User: My target is a bacterial peptidyl-prolyl cis-trans isomerase: MKYTVLKEGIGTDIKAGDQASVHYIGWLKDNGNLFDSSRQRGNPFVFPVGAGRVIRGWDIGVDMMKVGGHWIFILPPELAYGQRGAGGDIPPGATLVFDVEVLGIQ

My starting nanobody, numbered sequentially along its chain, is: QVQLVESGGGLVQPGGSLRLSCAASGFTISNYIMGWYRQAPGKQRELVARFKINISTNYADSVKGRFTISGDNAKNTVYLQMNSLKPEDTAVYYCNAAPIPPVIYDEENNYWGQGTQVTVSS

Predicted complex (target, then binder):
């Protein structure tokens, strides 16, 4: 996977087992179509890092971040939803782009 | 842990209204694709309405203009307002929570309620 650091952050390093609170925006790399935005939904997304509750690219990527960090991830399908895709939003073999900001640990 | 509990079903005359409720626990509804499905006797379960709170809303053609899905984040509850009901709306109505990316999509992350009966009859 590839990533761009927009803001490194100065807070605590994220580690496996942390309940990370994030804002994110997700879109398809091929056409730029947005499939979700926690910012538009109005609530941060909270998940246990490294627990396999999210796609593998997220567990790897967020584990590299600090609280206050803001990164963009480009996730190939093998680190996302593979050839199966996900419902009507993620087609088979899709490369995903995520803008992720870590707000805190709960 | 995760539960979806539907309520508000019942018997109503054609042209009447009902409001279904789906109380969720064990997760936050704004992090899921929330939906209502229905299954009439001898038929396959079909989508009625689905939405991601504040992002997108989709309806089956047969209910557009008559049904409205909505959510209340504070109560962690999803609603289906059903107006201008017809006999063909008779079914068991199920609440569904499906994962939104980046959540892993599998059967263990796709939750269903027990259903509530809606009967439209004169």
């Amino acid at each position: 996977m590839k990533y761009t650091v927009l803001k490194e952050g100065i807070g605590t390093d994220i580690k496996a087992g942390d309940q990370a609170s994030v804002h994110y925006i997700g879109w398809l790399k091929d056409n730029g179509n947005l499939f979700d935005s926690s910012r538009q939904r109005g609530n941060p997304f909270v998940f246990p890092v490294g627990a396999g509750r999210v796609i593998r690219g997220w567990d790897i990527g967020v584990d590299m971040m600090k609280v206050g960090g803001h990164w963009i991830f480009i996730l190939p399908p093998e680190l996302a939803y593979g050839q199966r895709g996900a419902g009507g939003d993620i087609p088979p073999g899709a490369t995903l782009v995520f803008d992720v900001e870590v707000l805190g640990i709960q | 842990q995760v539960q979806l509990v539907e309520s508000g079903g019942g018997l109503v005359q054609p042209g009447g209204s009902l409001r279904l409720s789906c109380a969720a626990s064990g997760f936050t509804i704004s992090n899921y694709i929330m939906g209502w499905y229905r299954q009439a006797p001898g038929k396959q379960r079909e989508l009625v309405a689905r939405f991601k709170i504040n992002i997108s809303t989709n309806y089956a053609d047969s209910v557009k203009g008559r049904f409205t899905i909505s959510g209340d984040n504070a109560k962690n509850t999803v609603y289906l307002q059903m107006n201008s009901l017809k006999p063909e709306d008779t079914a068991v109505y199920y609440c569904n929570a499906a994962p939104i990316p980046p959540v892993i999509y599998d059967e263990e992350n796709n939750y269903w309620g027990q259903g509530t009966q809606v009967t439209v009859s004169s």

Where does it sit?

Advisor: The nanobody's CDR3 Pro101 and Pro102 occupy a hydrophobic pocket lined by the target's Tyr24, Phe35, Phe45, Val54, Ile55, Trp58, Tyr81 and Phe98. The target's Arg41, Arg53 and Asp89 lie around it. All structures and outcomes here are computed, not measured.

User: What comes of S30T in CDR1 with Y105R in CDR3?

Advisor: Predicted binding is unchanged. Thr30 keeps serine's hydrogen bonds to the target's Arg41 and Asn43. Arg105, like tyrosine, lies against the target's Ala86, and also meets Tyr81. The parent sequence stays.

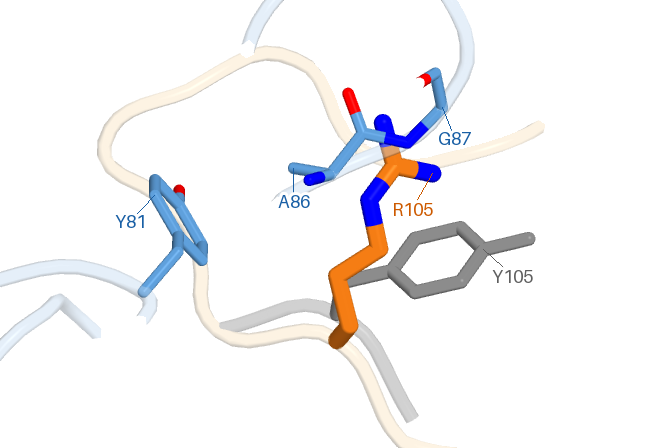
Y105R near target Tyr81, Ala86 and Gly87, with the old side chain gray, the new orange and target residues blue. Throughout, dashed lines are the polar contacts of just the one model drawn; a bond that most other predictions lack is treated as absent in the text.

User: And N31D in CDR1 with K52R in CDR2?

Advisor: The calculation has no preference, so neither is kept. Asp31 loses asparagine's contacts with the target's Arg41 and Phe45, which suggests they are dispensable. Arg52 reproduces lysine's hydrogen bond to the target's Phe35 backbone and salt bridge to Asp89.

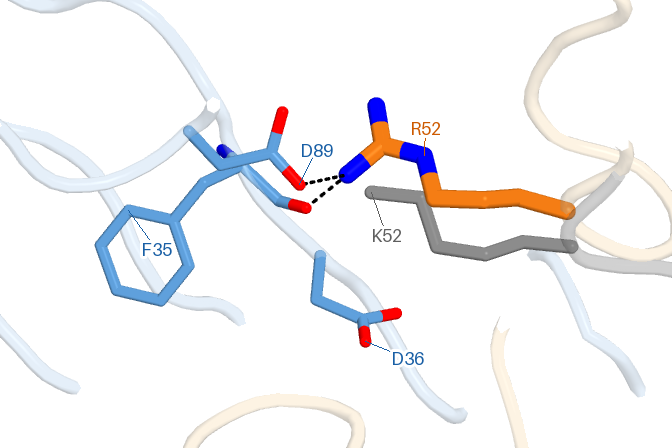
K52R near target Phe35, Asp36 and Asp89.

User: What about V103H in CDR3?

Advisor: Predicted binding holds steady, and valine stays. Histidine has the same contact with the target's Phe45 and backbone hydrogen bond to Tyr81, so its ring finds no new partner.

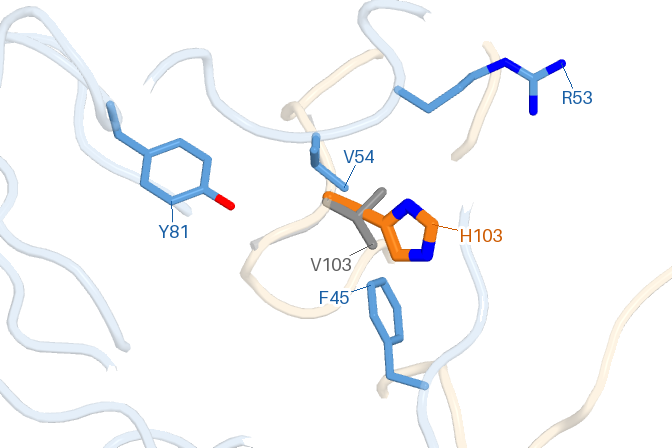
V103H near target Phe45, Arg53, Val54 and Tyr81.

User: How does N31D fare with N54G in CDR2?

Advisor: This design is predicted to bind about as well as the parent sequence, which stays. Asp31 again disengages, and Gly54 loses asparagine's hydrogen bond to the target's Arg41 backbone. A new salt bridge from the binder's Arg50 to the target's Asp89 may compensate.

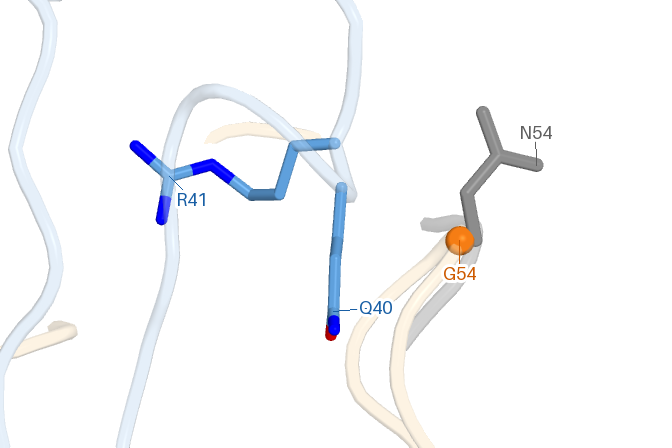
N54G near target Gln40 and Arg41.

User: What do I53Y in CDR2 and V103W do?

Advisor: They are predicted to improve binding greatly, and both enter the parent sequence. Where valine lay against only the target's Phe45, tryptophan also covers Phe47, Pro48, Arg53 and Val54. Tyr53 rests against the target's Arg41, which isoleucine only grazed. Burying a broad, mostly nonpolar patch under the indole is a plausible cause, though the two mutations are not separated.

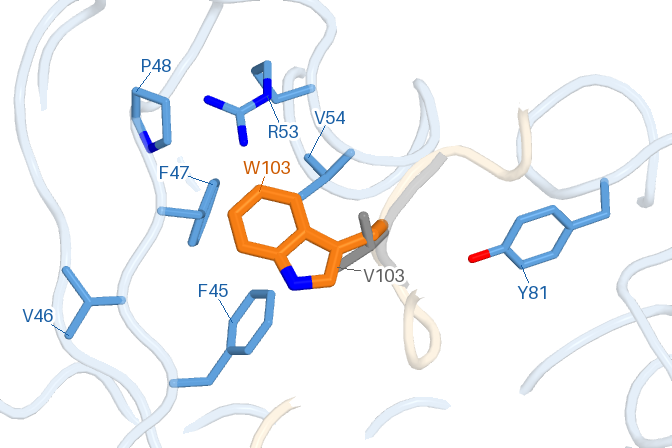
V103W near target Phe45, Val46, Phe47, Pro48, Arg53, Val54 and Tyr81.

User: How about R50K in CDR2 with Y105H?

Advisor: That design is a poorer predicted binder and is dropped. Lys50 loses arginine's salt bridge to the target's Asp89. His105 retains the target's Tyr81 and Ala86, but loses Gly87 and a backbone hydrogen bond to Arg84. Either mutation could be responsible.

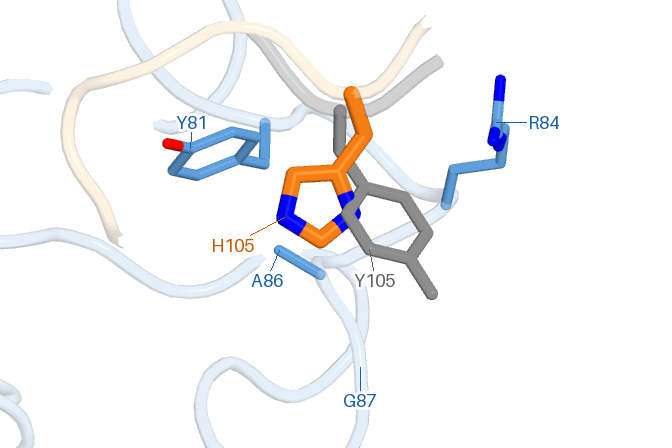
Y105H near target Tyr81, Arg84, Ala86 and Gly87.

User: And N31D with I33T, both in CDR1?

Advisor: Predicted binding is improved, and both carry forward. Position 31 only brushes the target's Arg41, before and after. Thr33 hydrogen-bonds to the target's Asp89, which isoleucine hardly reached, while the binder's Arg50 loses its bridge there. A hydroxyl suits a carboxylate, making threonine the likelier contributor.

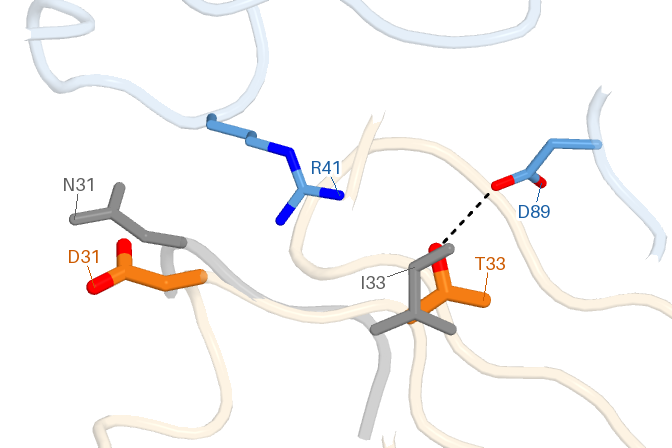
I33T and N31D near target Arg41 and Asp89.

User: What happens with Y32R in CDR1?

Advisor: It is expected to help, and joins the parent sequence. Its own contacts don't explain why: tyrosine skimmed the target's Arg41, and arginine has no stable partner. The effect may be indirect, as the binder's Lys52 gains a salt bridge to the target's Asp36 while other contacts come and go.

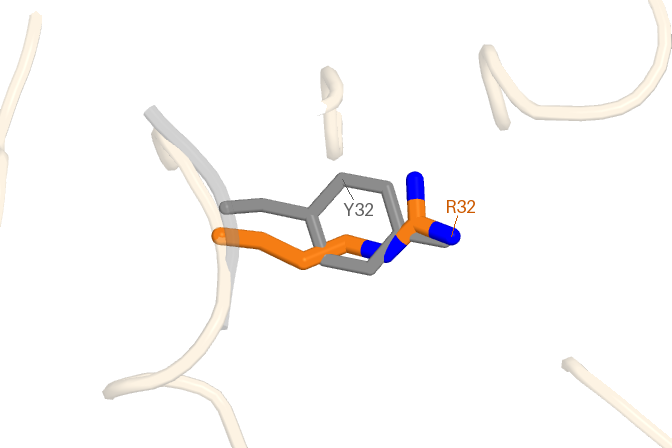
Y32R, with no target residue close enough to be drawn.

User: What about I104L and E107D in CDR3?

Advisor: Predicted binding is unchanged, and neither is adopted. Leu104 keeps isoleucine's backbone hydrogen bond to the target's Arg53 and its contacts with Arg53 and Val54, adding Ile55. Neither acid at 107 engages the target consistently.

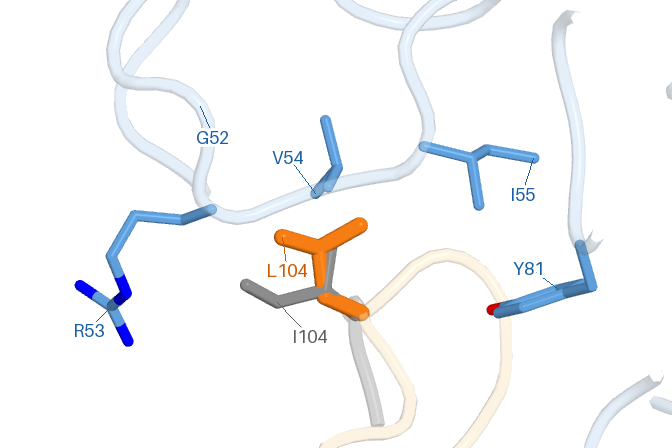
I104L near target Gly52, Arg53, Val54, Ile55 and Tyr81.

User: And R50K with I104E?

Advisor: This pair is strongly disfavored by the calculation and is discarded. Lys50 loses arginine's contact with the target's Gly88 and its Asp89 bridge, present again in this parent sequence. Glu104 keeps the backbone bond but puts a charge against the target's Val54 and Ile55, with no salt bridge to Arg53. Stripping water from that carboxylate is probably costly, though lysine may share the blame.

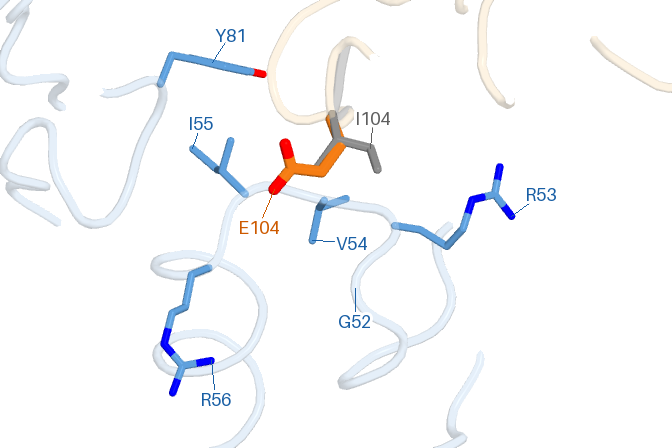
I104E near target Gly52, Arg53, Val54, Ile55, Arg56 and Tyr81.

User: What does N54G do alone?

Advisor: It leaves predicted binding about the same, so asparagine stays. Glycine gives up the hydrogen bonds to the target's Gln40, while the binder's Ser30 and Arg32 gain backbone bonds to the target's Arg41. This edge seems able to trade polar contacts.

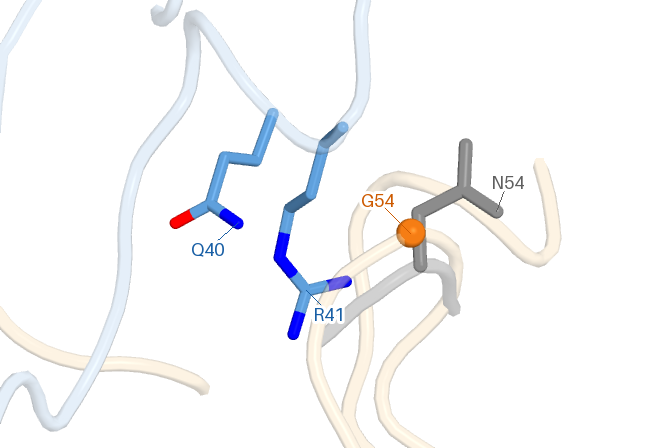
N54G near target Gln40 and Arg41.

User: How does R50I fare?

Advisor: It is favored by the calculation and enters the parent sequence. Isoleucine gives up the salt bridge to the target's Asp89 but still rests on Gly88, and the binder's Thr33 regains its hydrogen bond to Asp89. The bridge thus looks dispensable. Holding Gly88, which lysine fails to do, while leaving Asp89 to threonine may matter more.

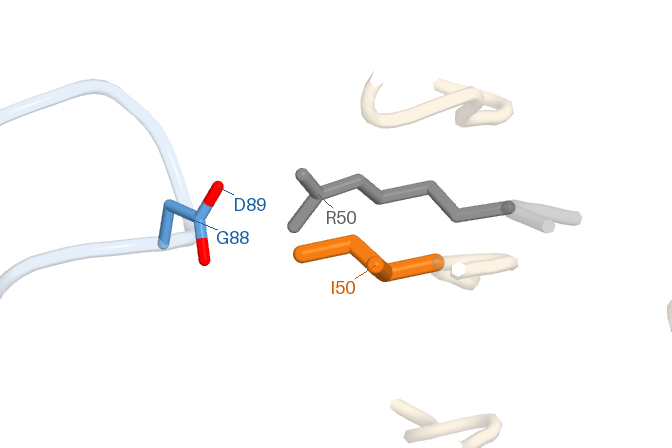
R50I near target Gly88 and Asp89.

User: What about Y53L with W103L?

Advisor: Together they are predicted to impair binding, so both aromatics stay. Position 53 only grazes the target's Arg41 either way. Leu103 keeps the target's Phe45 and the Tyr81 backbone bond but uncovers Phe47, Pro48, Arg53 and Val54. That points to tryptophan's breadth, without isolating it.

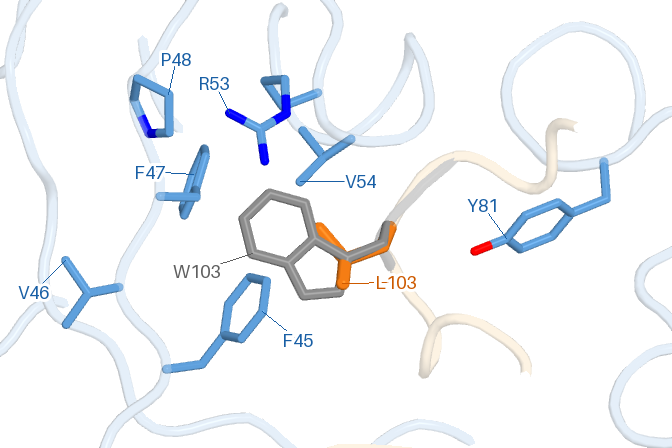
W103L near target Phe45, Val46, Phe47, Pro48, Arg53, Val54 and Tyr81.

User: And Y105A?

Advisor: It is expected to hurt, and tyrosine remains. Alanine retains the target's Tyr81 but loses Ala86 and Gly87, and the binder's Thr33 and Pro101 let go of the target's Asp89. A long side chain may steady this target loop, consistent with arginine being tolerated earlier.

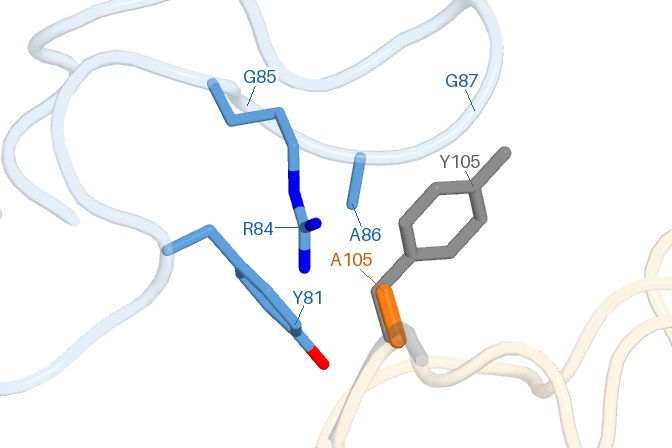
Y105A near target Tyr81, Arg84, Gly85, Ala86 and Gly87.

User: How about T33I with N54G?

Advisor: Predicted binding is reduced, and the parent sequence stands. Ile33 touches the target's Asp89 but cannot hydrogen-bond to it, and Gly54 loses the bond to the target's Gln40 backbone. Since N54G alone was neutral in an earlier parent sequence, the missing hydroxyl is the likelier cause.

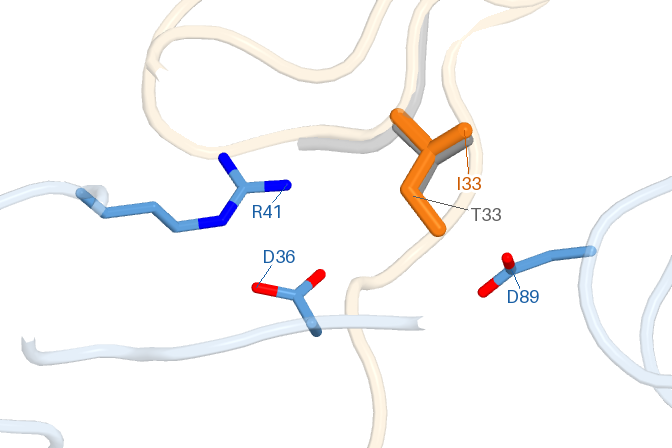
T33I near target Asp36, Arg41 and Asp89.

User: What does S30I do?

Advisor: Predicted binding is unchanged, so serine stays. The hydrogen bond to the target's Arg41 comes from the binder's backbone, which isoleucine supplies equally well.

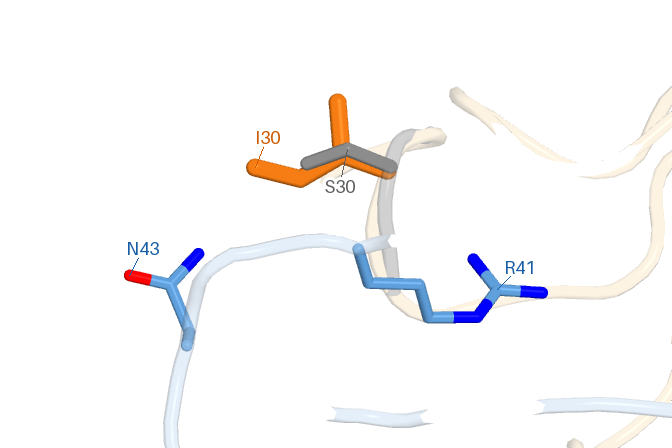
S30I near target Arg41 and Asn43.

User: Which design is best overall, and what does this target want?

Advisor: The best carries N31D, Y32R, I33T, R50I, I53Y and V103W. It is a far better predicted binder than the start, with a confidently modelled interface: QVQLVESGGGLVQPGGSLRLSCAASGFTISDRTMGWYRQAPGKQRELVAIFKYNISTNYADSVKGRFTISGDNAKNTVYLQMNSLKPEDTAVYYCNAAPIPPWIYDEENNYWGQGTQVTVSS

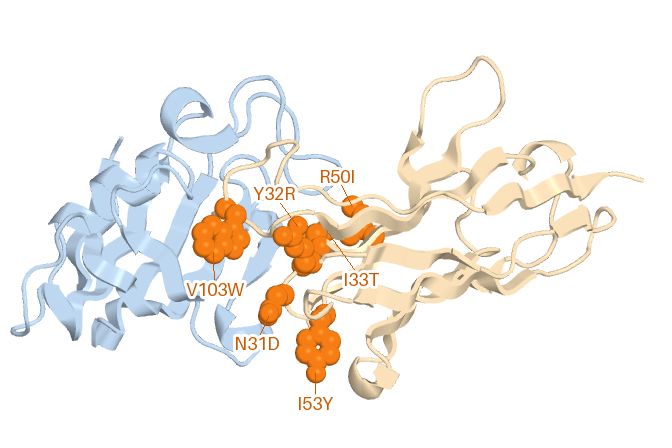
The final complex, with the target pale blue, the binder pale orange and side chains that differ from the start as orange spheres.

The predictions favor a largely nonpolar CDR3. The binder's Pro101 and Pro102 fill the pocket, though neither is varied here. Beside them, the favored residues are tryptophan at 103 across the target's Phe45, Phe47 and Pro48, isoleucine or leucine at 104 against Val54, and a large side chain such as tyrosine at 105 along Ala86 and Gly87.

Around the target's Gly88 and Asp89, they favor threonine at binder position 33 and isoleucine at 50, with lysine or arginine at 52 supplying the salt bridge. Arg32 is favored for unclear reasons, Tyr53 is never tested alone, and positions 30, 31 and 54 appear tolerant.

They argue against shrinking 103 or 105, removing the hydroxyl at 33, and placing glutamate at 104 or lysine at 50, although of these only the change at 105 is tested alone against its parent sequence.